Side-chain substitutions in a minibinder for ribosomal protein eL30

The target was the large ribosomal subunit protein eL30 from Ignisphaera.

Target sequence: MSSRESIDNIIRHITRTGKVIIGFNQTLKYVKLGKLRYIVTTSNAPESMKSDILYYARLSGVPVLEYPGTNRDLGALLGKPYSIAFLGIIDLGQVSEDMLKAFLKM

Starting minibinder sequence: MSLADQVERAFRLSRRLGRAKNPGEASRIYNRAQREIEKIKDKRVQDLLLLLNVLYAVLHNSKDKEQRRFVKEQIRKLERRIRRAARRAERRAR

Computed backbone of the complex, before any changes:
């Protein structure tokens, strides 16, 4: 099992047992509302969108994780027929913040 | 086999990831553990065990000493949580 597959399985488990929102517009809306625990961006997220997300994430104290795949990879991971560059995590479900700290240090 | 016995067997299966010699062996161990965990009927315990299997895979891939320490502590906490969930499930099913 590769390091990437392990990261994918953690994200999938969060979606299975917790609550997430997808896409730039929803992620930007929810981070402004203070409703996100974490944000995930892809390696190829558009820079202007990423800058906006990072600005509000910093103001809200929300950590931003970089997913090591593309927006196509993240879309496929979540079972969507479209690319996903941003994922907002509202509820980690069974995955604790301490578990994600190990993920952040990878 | 009791739910507690199923949990302890699942722990042993996932812990084998620590002895995997290469990514291919790790994948086979991980997939076997996943299939056995999916046979467990209690949904909450099953989901927690699936997460544990993921944490052992993360540990297998981790080379950083501090990250390994954090993941090991998360595994310890999760195993305790699973045992409590299994005891609760057994009381409800009596």
């Amino acid at each position: 099992m590769s390091s990437r597959e392990s990261i994918d399985n953690i994200i999938r488990h969060i979606t299975r047992t917790g609550k997430v929102i997808i896409g730039f517009n929803q992620t930007l809306k929810y981070v402004k509302l203070g409703k996100l625990r974490y944000i995930v961006t892809t390696s190829n997220a558009p820079e202007s969108m990423k800058s906006d997300i990072l600005y509000y994430a910093r103001l809200s104290g929300v950590p931003v994780l970089e997913y090591p795949g593309t927006n196509r990879d993240l879309g496929a991971l979540l079972g969507k027929p479209y690319s996903i560059a941003f994922l907002g995590i509202i509820d980690l479900g069974q995955v604790s913040e301490d578990m994600l700290k190990a993920f952040l240090k990878m | 086999m009791s739910l507690a016995d199923q949990v302890e067997r699942a722990f042993r299966l996932s812990r084998r990831l620590g002895r995997a010699k290469n990514p291919g062996e790790a994948s086979r161990i991980y997939n076997r553990a996943q299939r056995e965990i999916e046979k467990i009927k209690d949904k909450r315990v099953q989901d927690l065990l699936l997460l544990l299997n993921v944490l052992y895979a993360v540990l297998h891939n981790s080379k950083d000493k501090e990250q390994r320490r954090f993941v090991k502590e998360q595994i310890r906490k999760l195993e305790r949580r699973i045992r409590r969930a299994a005891r609760r499930a057994e009381r409800r099913a009596r």

All structures and binding effects described here were computed, and however plausible, they remain unmeasured predictions.

The first trial changed the binder's lysine 43 to phenylalanine and lysine 77 to glycine, in its third and fourth helices. The starting design, which served as the parent, could not be placed reliably on the target, so neither lysine had known partners. The variant underperformed in silico and was discarded. Its placement was also uncertain, leaving no contacts to explain the result, although glycine generally destabilizes helices.

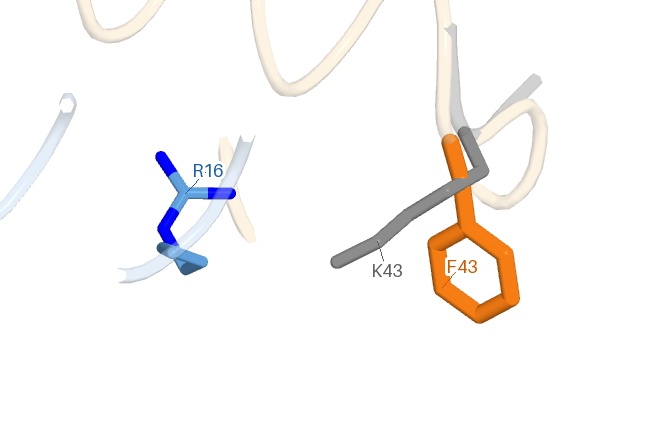
Lysine 43 to phenylalanine with target Arg16, showing the old side chain in gray, the new one in orange and the target in blue. Here and below, any dashes link polar atoms that lie close in one sampled model; the discussion ignores those that don't recur across predictions.

The second trial changed leucine 50 to phenylalanine and leucine 51 to isoleucine, third-helix neighbors that likewise had no assignable contacts. A weaker binder was expected, and the parent was retained. No dependable binding mode emerged, and the two effects could not be separated.

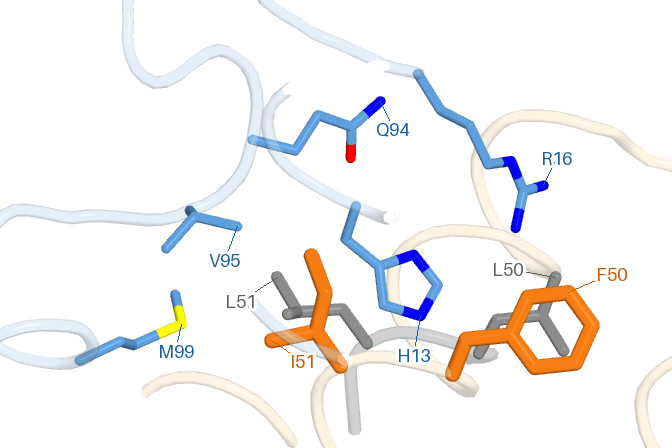
Leucine 50 to phenylalanine and leucine 51 to isoleucine, with target His13, Arg16, Gln94, Val95 and Met99.

Next, valine 54, another third-helix residue without established partners, was changed to leucine. This design outperformed the parent in silico by a wide margin and replaced it. The complex now had a well-defined arrangement, with Leu54 against the target's Met1, Asn9 and Phe103. Leucine reaches farther than valine and is more at home in a helix, so it probably supplied a hydrophobic anchor that settled the binder in place.

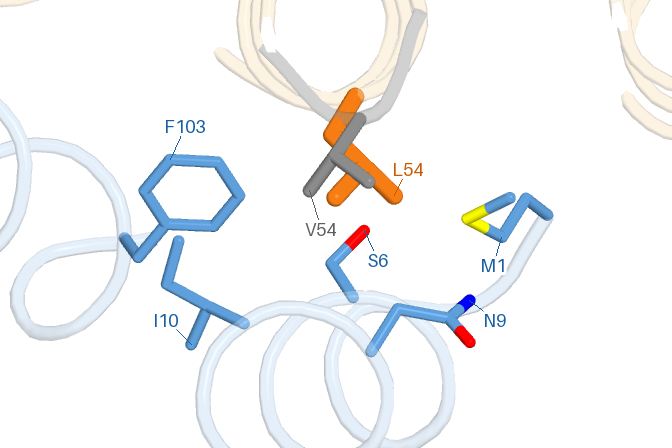
Valine 54 to leucine, with target Met1, Ser6, Asn9, Ile10 and Phe103.

Farther along that helix, asparagine 61 was changed to phenylalanine. The asparagine had hydrogen-bonded to the backbone of target Met1 and rested against Met106. The variant was expected to be a much weaker binder and was dropped. It no longer docked convincingly, perhaps because phenylalanine brought bulk without a polar group to replace the hydrogen bond.

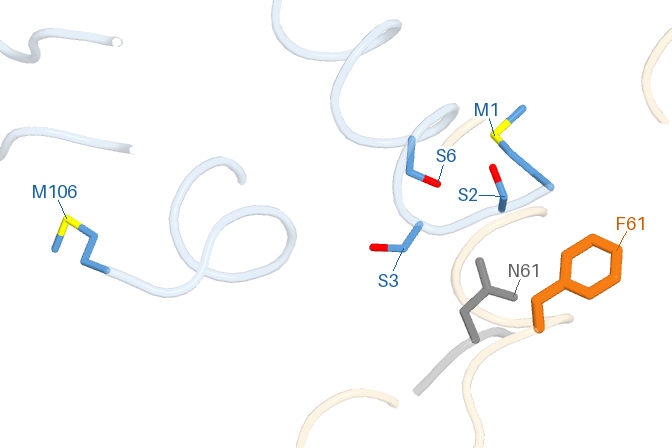
Asparagine 61 to phenylalanine, with target Met1, Ser2, Ser3, Ser6 and Met106.

In the fourth helix, leucine 78, which only grazed target Met99, was changed to glutamine. The design underperformed in silico and was set aside. Gln78 lay against Met99, and the binder's Leu54 and Gln67 gained contacts with Ile10 and Lys105, respectively. However, binder Arg44 lost its backbone hydrogen bond to Gln94, and binder Phe70 left Lys101. The interface seemed to have shifted at a net cost.

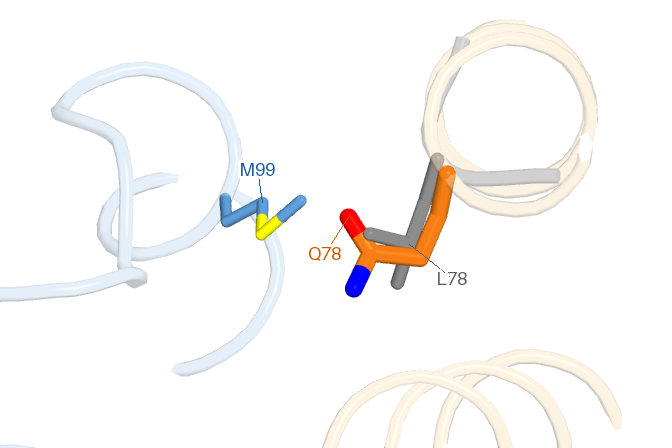
Leucine 78 to glutamine, with target Met99.

Another fourth-helix trial changed phenylalanine 70 to valine, replacing a ring that lay across the target's Asp98, Lys101 and Ala102. The two designs performed about equally in silico, and the parent stayed. Valine still reached Asp98 and Ala102. Binder Gln74 gained a hydrogen bond to Ser96 and binder Leu54 touched Ile10, while binder Val58 and Asn61 lost Met106. The ring appeared dispensable, its loss possibly offset by adjustments elsewhere.

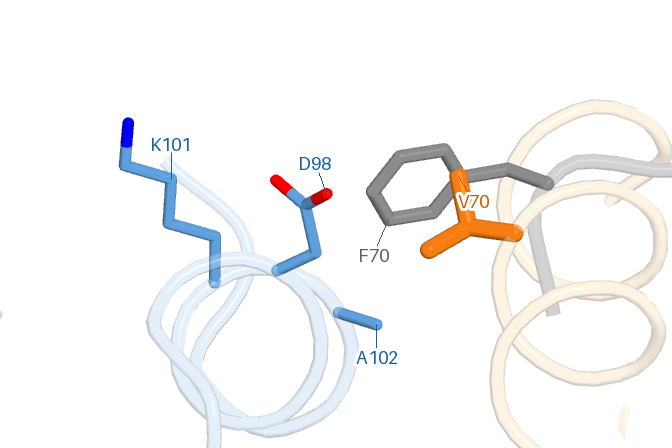
Phenylalanine 70 to valine, with target Asp98, Lys101 and Ala102.

Leucine 78, with its marginal contact to target Met99, was then changed to methionine. This variant greatly underperformed in silico and was rejected. Methionine met Met99 more fully, but binder Arg44 again lost its bond to Gln94, and binder Asn61 lost Met106. Since polar and nonpolar replacements both fared poorly, shape may have mattered more than polarity: a longer side chain here could have nudged the binder out of register.

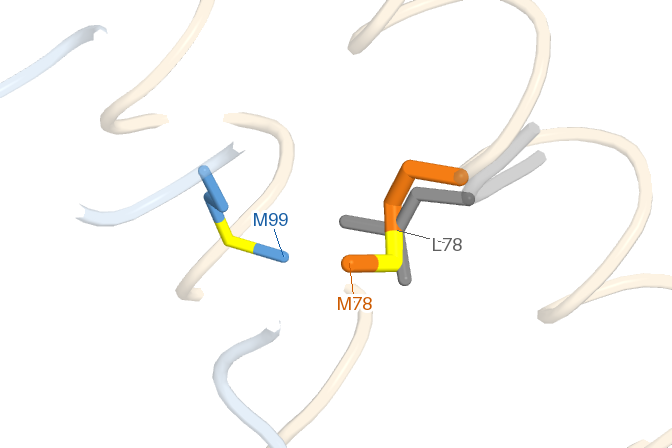
Leucine 78 to methionine, with target Met99.

The eighth trial changed valine 58 to glycine, at a third-helix site touching the target's Phe103 and Met106. A far weaker binder was expected, so the parent was kept. Glycine lost Phe103 and scarcely reached Met106, from which binder Asn61 also withdrew. Removing the side chain probably left a gap over a hydrophobic patch and loosened the helix.

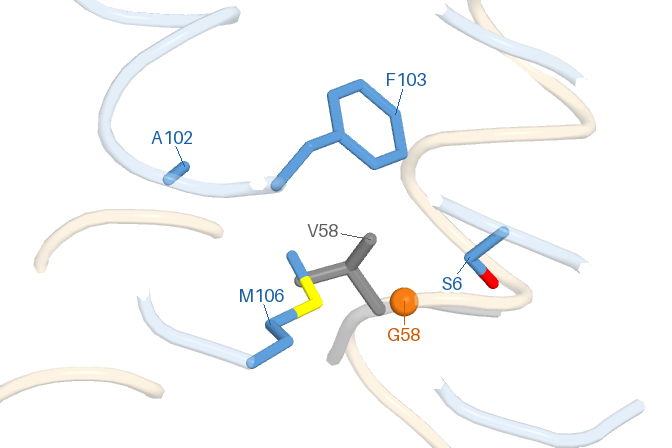
Valine 58 to glycine, with target Ser6, Ala102, Phe103 and Met106.

Earlier in the same helix, leucine 48, which leaned on target Gln94, was changed to tyrosine. In silico the design underperformed badly, and it was not carried forward. Tyr48 kept that contact and added a backbone hydrogen bond to Gln94. Elsewhere, binder Gln67 lost its hydrogen bond to the backbone of Ala102, and binder Asn61 and Phe70 parted from Met106 and Lys101, respectively. Accommodating the ring may have tilted the binder, trading one local gain for distant losses.

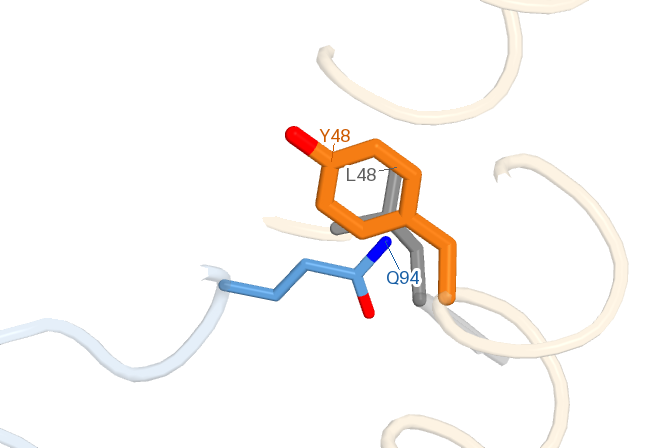
Leucine 48 to tyrosine, with target Gln94.

A double substitution changed phenylalanine 70 to tyrosine and leucine 78 to tyrosine. The former had covered target Asp98, Lys101 and Ala102, and the latter had brushed Met99. The pair was expected to make a much weaker binder and was discarded. No reliable placement remained. The earlier sensitivity of position 78 made it a suspect, but neither substitution was tested alone.

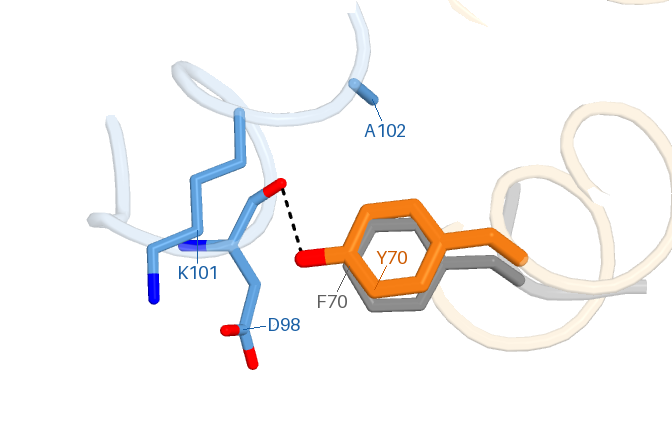
Phenylalanine 70 to tyrosine, with target Asp98, Lys101 and Ala102.

In the second helix, serine 27 was changed to arginine and tyrosine 30 to arginine. The serine had skimmed target Met1, and the tyrosine had rested on it. The variant underperformed severely in silico, leaving the parent in place. Its position on the target became uncertain. Two long, charged side chains may have been poorly suited to the surroundings of a methionine, though their separate effects were unknown.

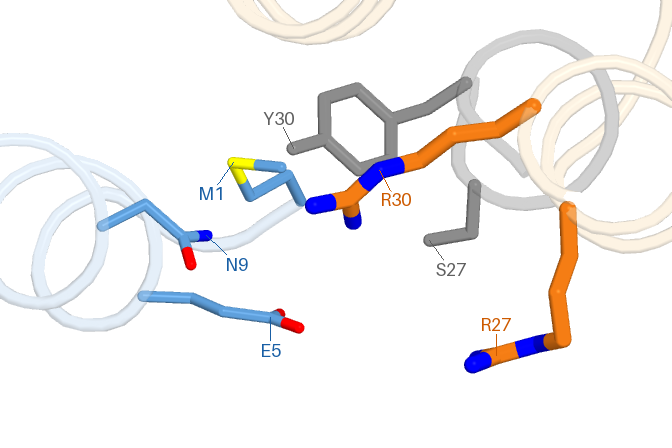
Serine 27 to arginine and tyrosine 30 to arginine, with target Met1, Glu5 and Asn9.

The twelfth trial changed valine 58, the neighbor of target Phe103 and Met106, to leucine. The result was expected to be a stronger binder and became the parent. Leu58 touched Ala102 and Phe103 rather than Met106, while binder Asn61 lost Met106 and binder Phe70 lost Lys101. Taken with the glycine result, this suggested that the patch around Phe103 rewarded a larger aliphatic side chain, even at the expense of peripheral contacts.

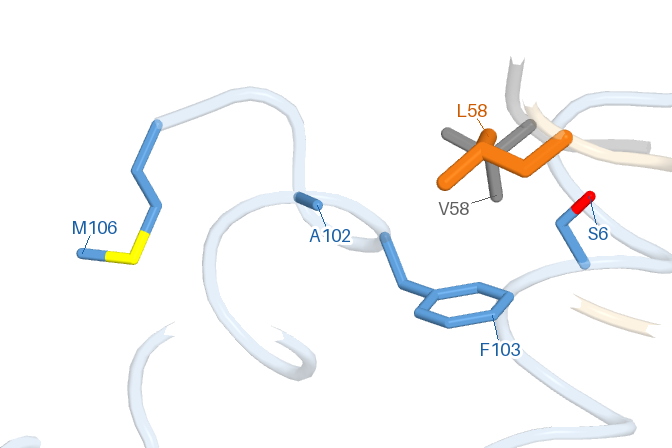
Valine 58 to leucine, with target Ser6, Ala102, Phe103 and Met106.

On this parent, tyrosine 30 was changed to tryptophan and valine 71 to methionine. The tyrosine had lain against target Met1, and the valine, in the fourth helix, had just reached Ala102. The design underperformed in silico and was dropped. Both new residues merely reproduced the old contacts, and binder Gln67 lost its hydrogen bond to the Ala102 backbone. That loss may have contributed, but it could not be assigned to either substitution.

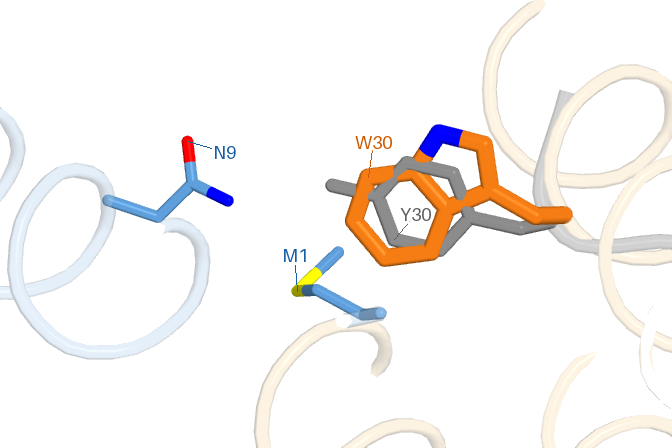
Tyrosine 30 to tryptophan, with target Met1 and Asn9.

Phenylalanine 70, now touching target Asp98 and Ala102, was next changed to alanine. Predicted binding was essentially unchanged, and the parent was retained. Alanine made no persistent contact and binder Leu78 lost Met99, but binder Gln74 hydrogen-bonded to Ser96, as it had in the valine variant. The ring again seemed to offer little net benefit.

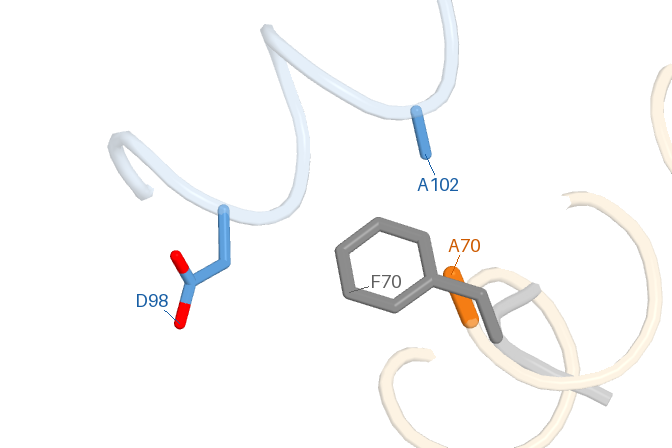
Phenylalanine 70 to alanine, with target Asp98 and Ala102.

Leucine 50, which made only glancing contact with target Arg16, was changed to tyrosine. The variant roughly matched the parent in silico and was not adopted. Tyrosine engaged Arg16 no more closely, suggesting a position at the rim with room for a ring but little to gain from one.

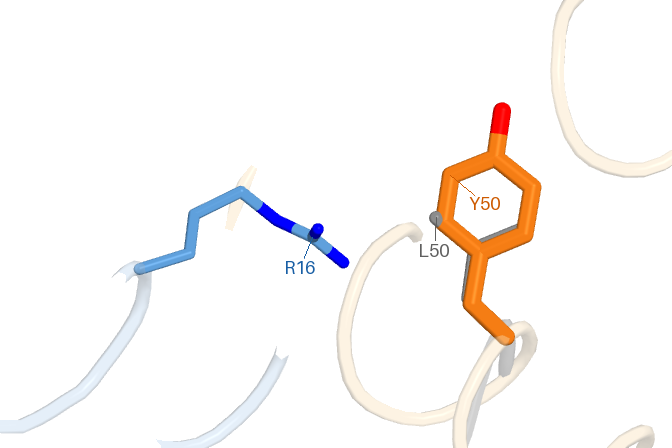
Leucine 50 to tyrosine, with target Arg16.

The sixteenth trial changed alanine 57 to glutamate and asparagine 61 to tyrosine. In the third helix, the alanine had touched target Met1 and the asparagine had hydrogen-bonded to its backbone. The design outperformed the parent in silico and succeeded it. Glu57 kept the Met1 contact, and Tyr61 lay against both Met1 and Met106, although the hydrogen bond disappeared and binder Tyr30 left Met1. Aromatic contact with two methionines may have repaid those losses. The contrast with phenylalanine at position 61 could have reflected tyrosine's hydroxyl, the accompanying glutamate or the presence of Leu58, so neither substitution could be credited alone.

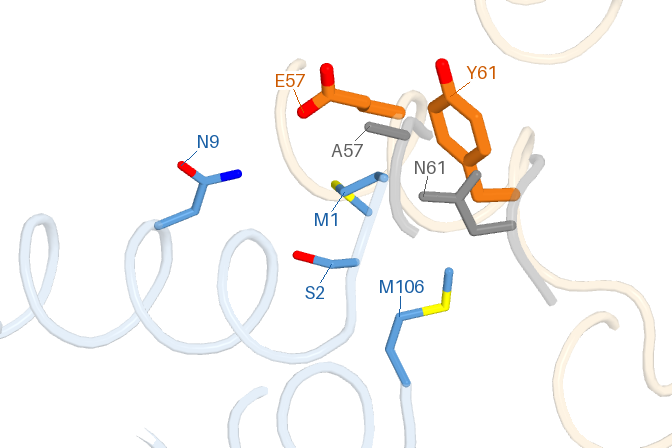
Alanine 57 to glutamate and asparagine 61 to tyrosine, with target Met1, Ser2, Asn9 and Met106.

This design, carrying Leu54, Glu57, Leu58 and Tyr61, was the best overall. It had a confidently modelled interface and was expected to be a far stronger binder than the starting design.

Final minibinder sequence: MSLADQVERAFRLSRRLGRAKNPGEASRIYNRAQREIEKIKDKRVQDLLLLLNLLYELLHYSKDKEQRRFVKEQIRKLERRIRRAARRAERRAR

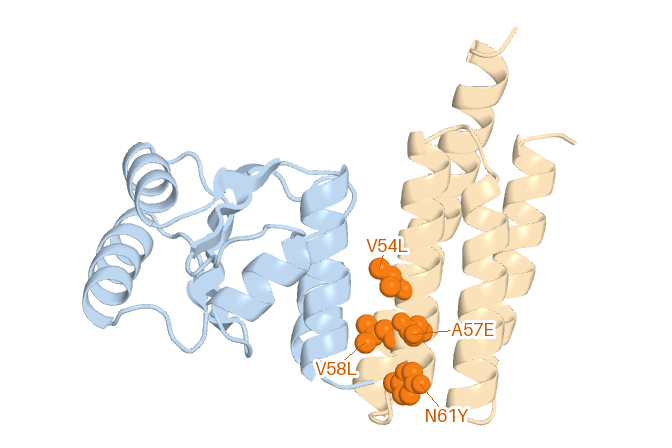
The final complex, with the target in pale blue, the binder in pale orange and the side chains that differ from the start as orange spheres.

The predictions favored a hydrophobic stripe along the binder's third helix, centered on target Phe103. Leucine was preferred to valine at position 54, against Asn9 and Phe103, and at 58, against Ala102, Phe103 and Met106. Binder Leu55 also met Phe103, and Leu51 covered His13, Gln94, Val95 and Met99. At one end of the stripe, Glu57 and Tyr61 were favored as a pair beside the target's Met1, with the tyrosine also reaching Met106.

Polar contacts framed this core, although the residues making most of them were never varied. Binder Asp47 formed a salt bridge with Arg16, binder Arg44, Leu48 and Arg81 made backbone-mediated hydrogen bonds with Gln94, and binder Gln67 bonded to the backbone of Ala102. Position 70 tolerated smaller side chains, and position 50 tolerated tyrosine. The predictions favored keeping leucine at 48 and 78, and avoiding glycine at 58, phenylalanine alone at 61 and paired arginines at 27 and 30. Above all, they favored filling the patch around Phe103 without disturbing the hydrogen bonds on either side.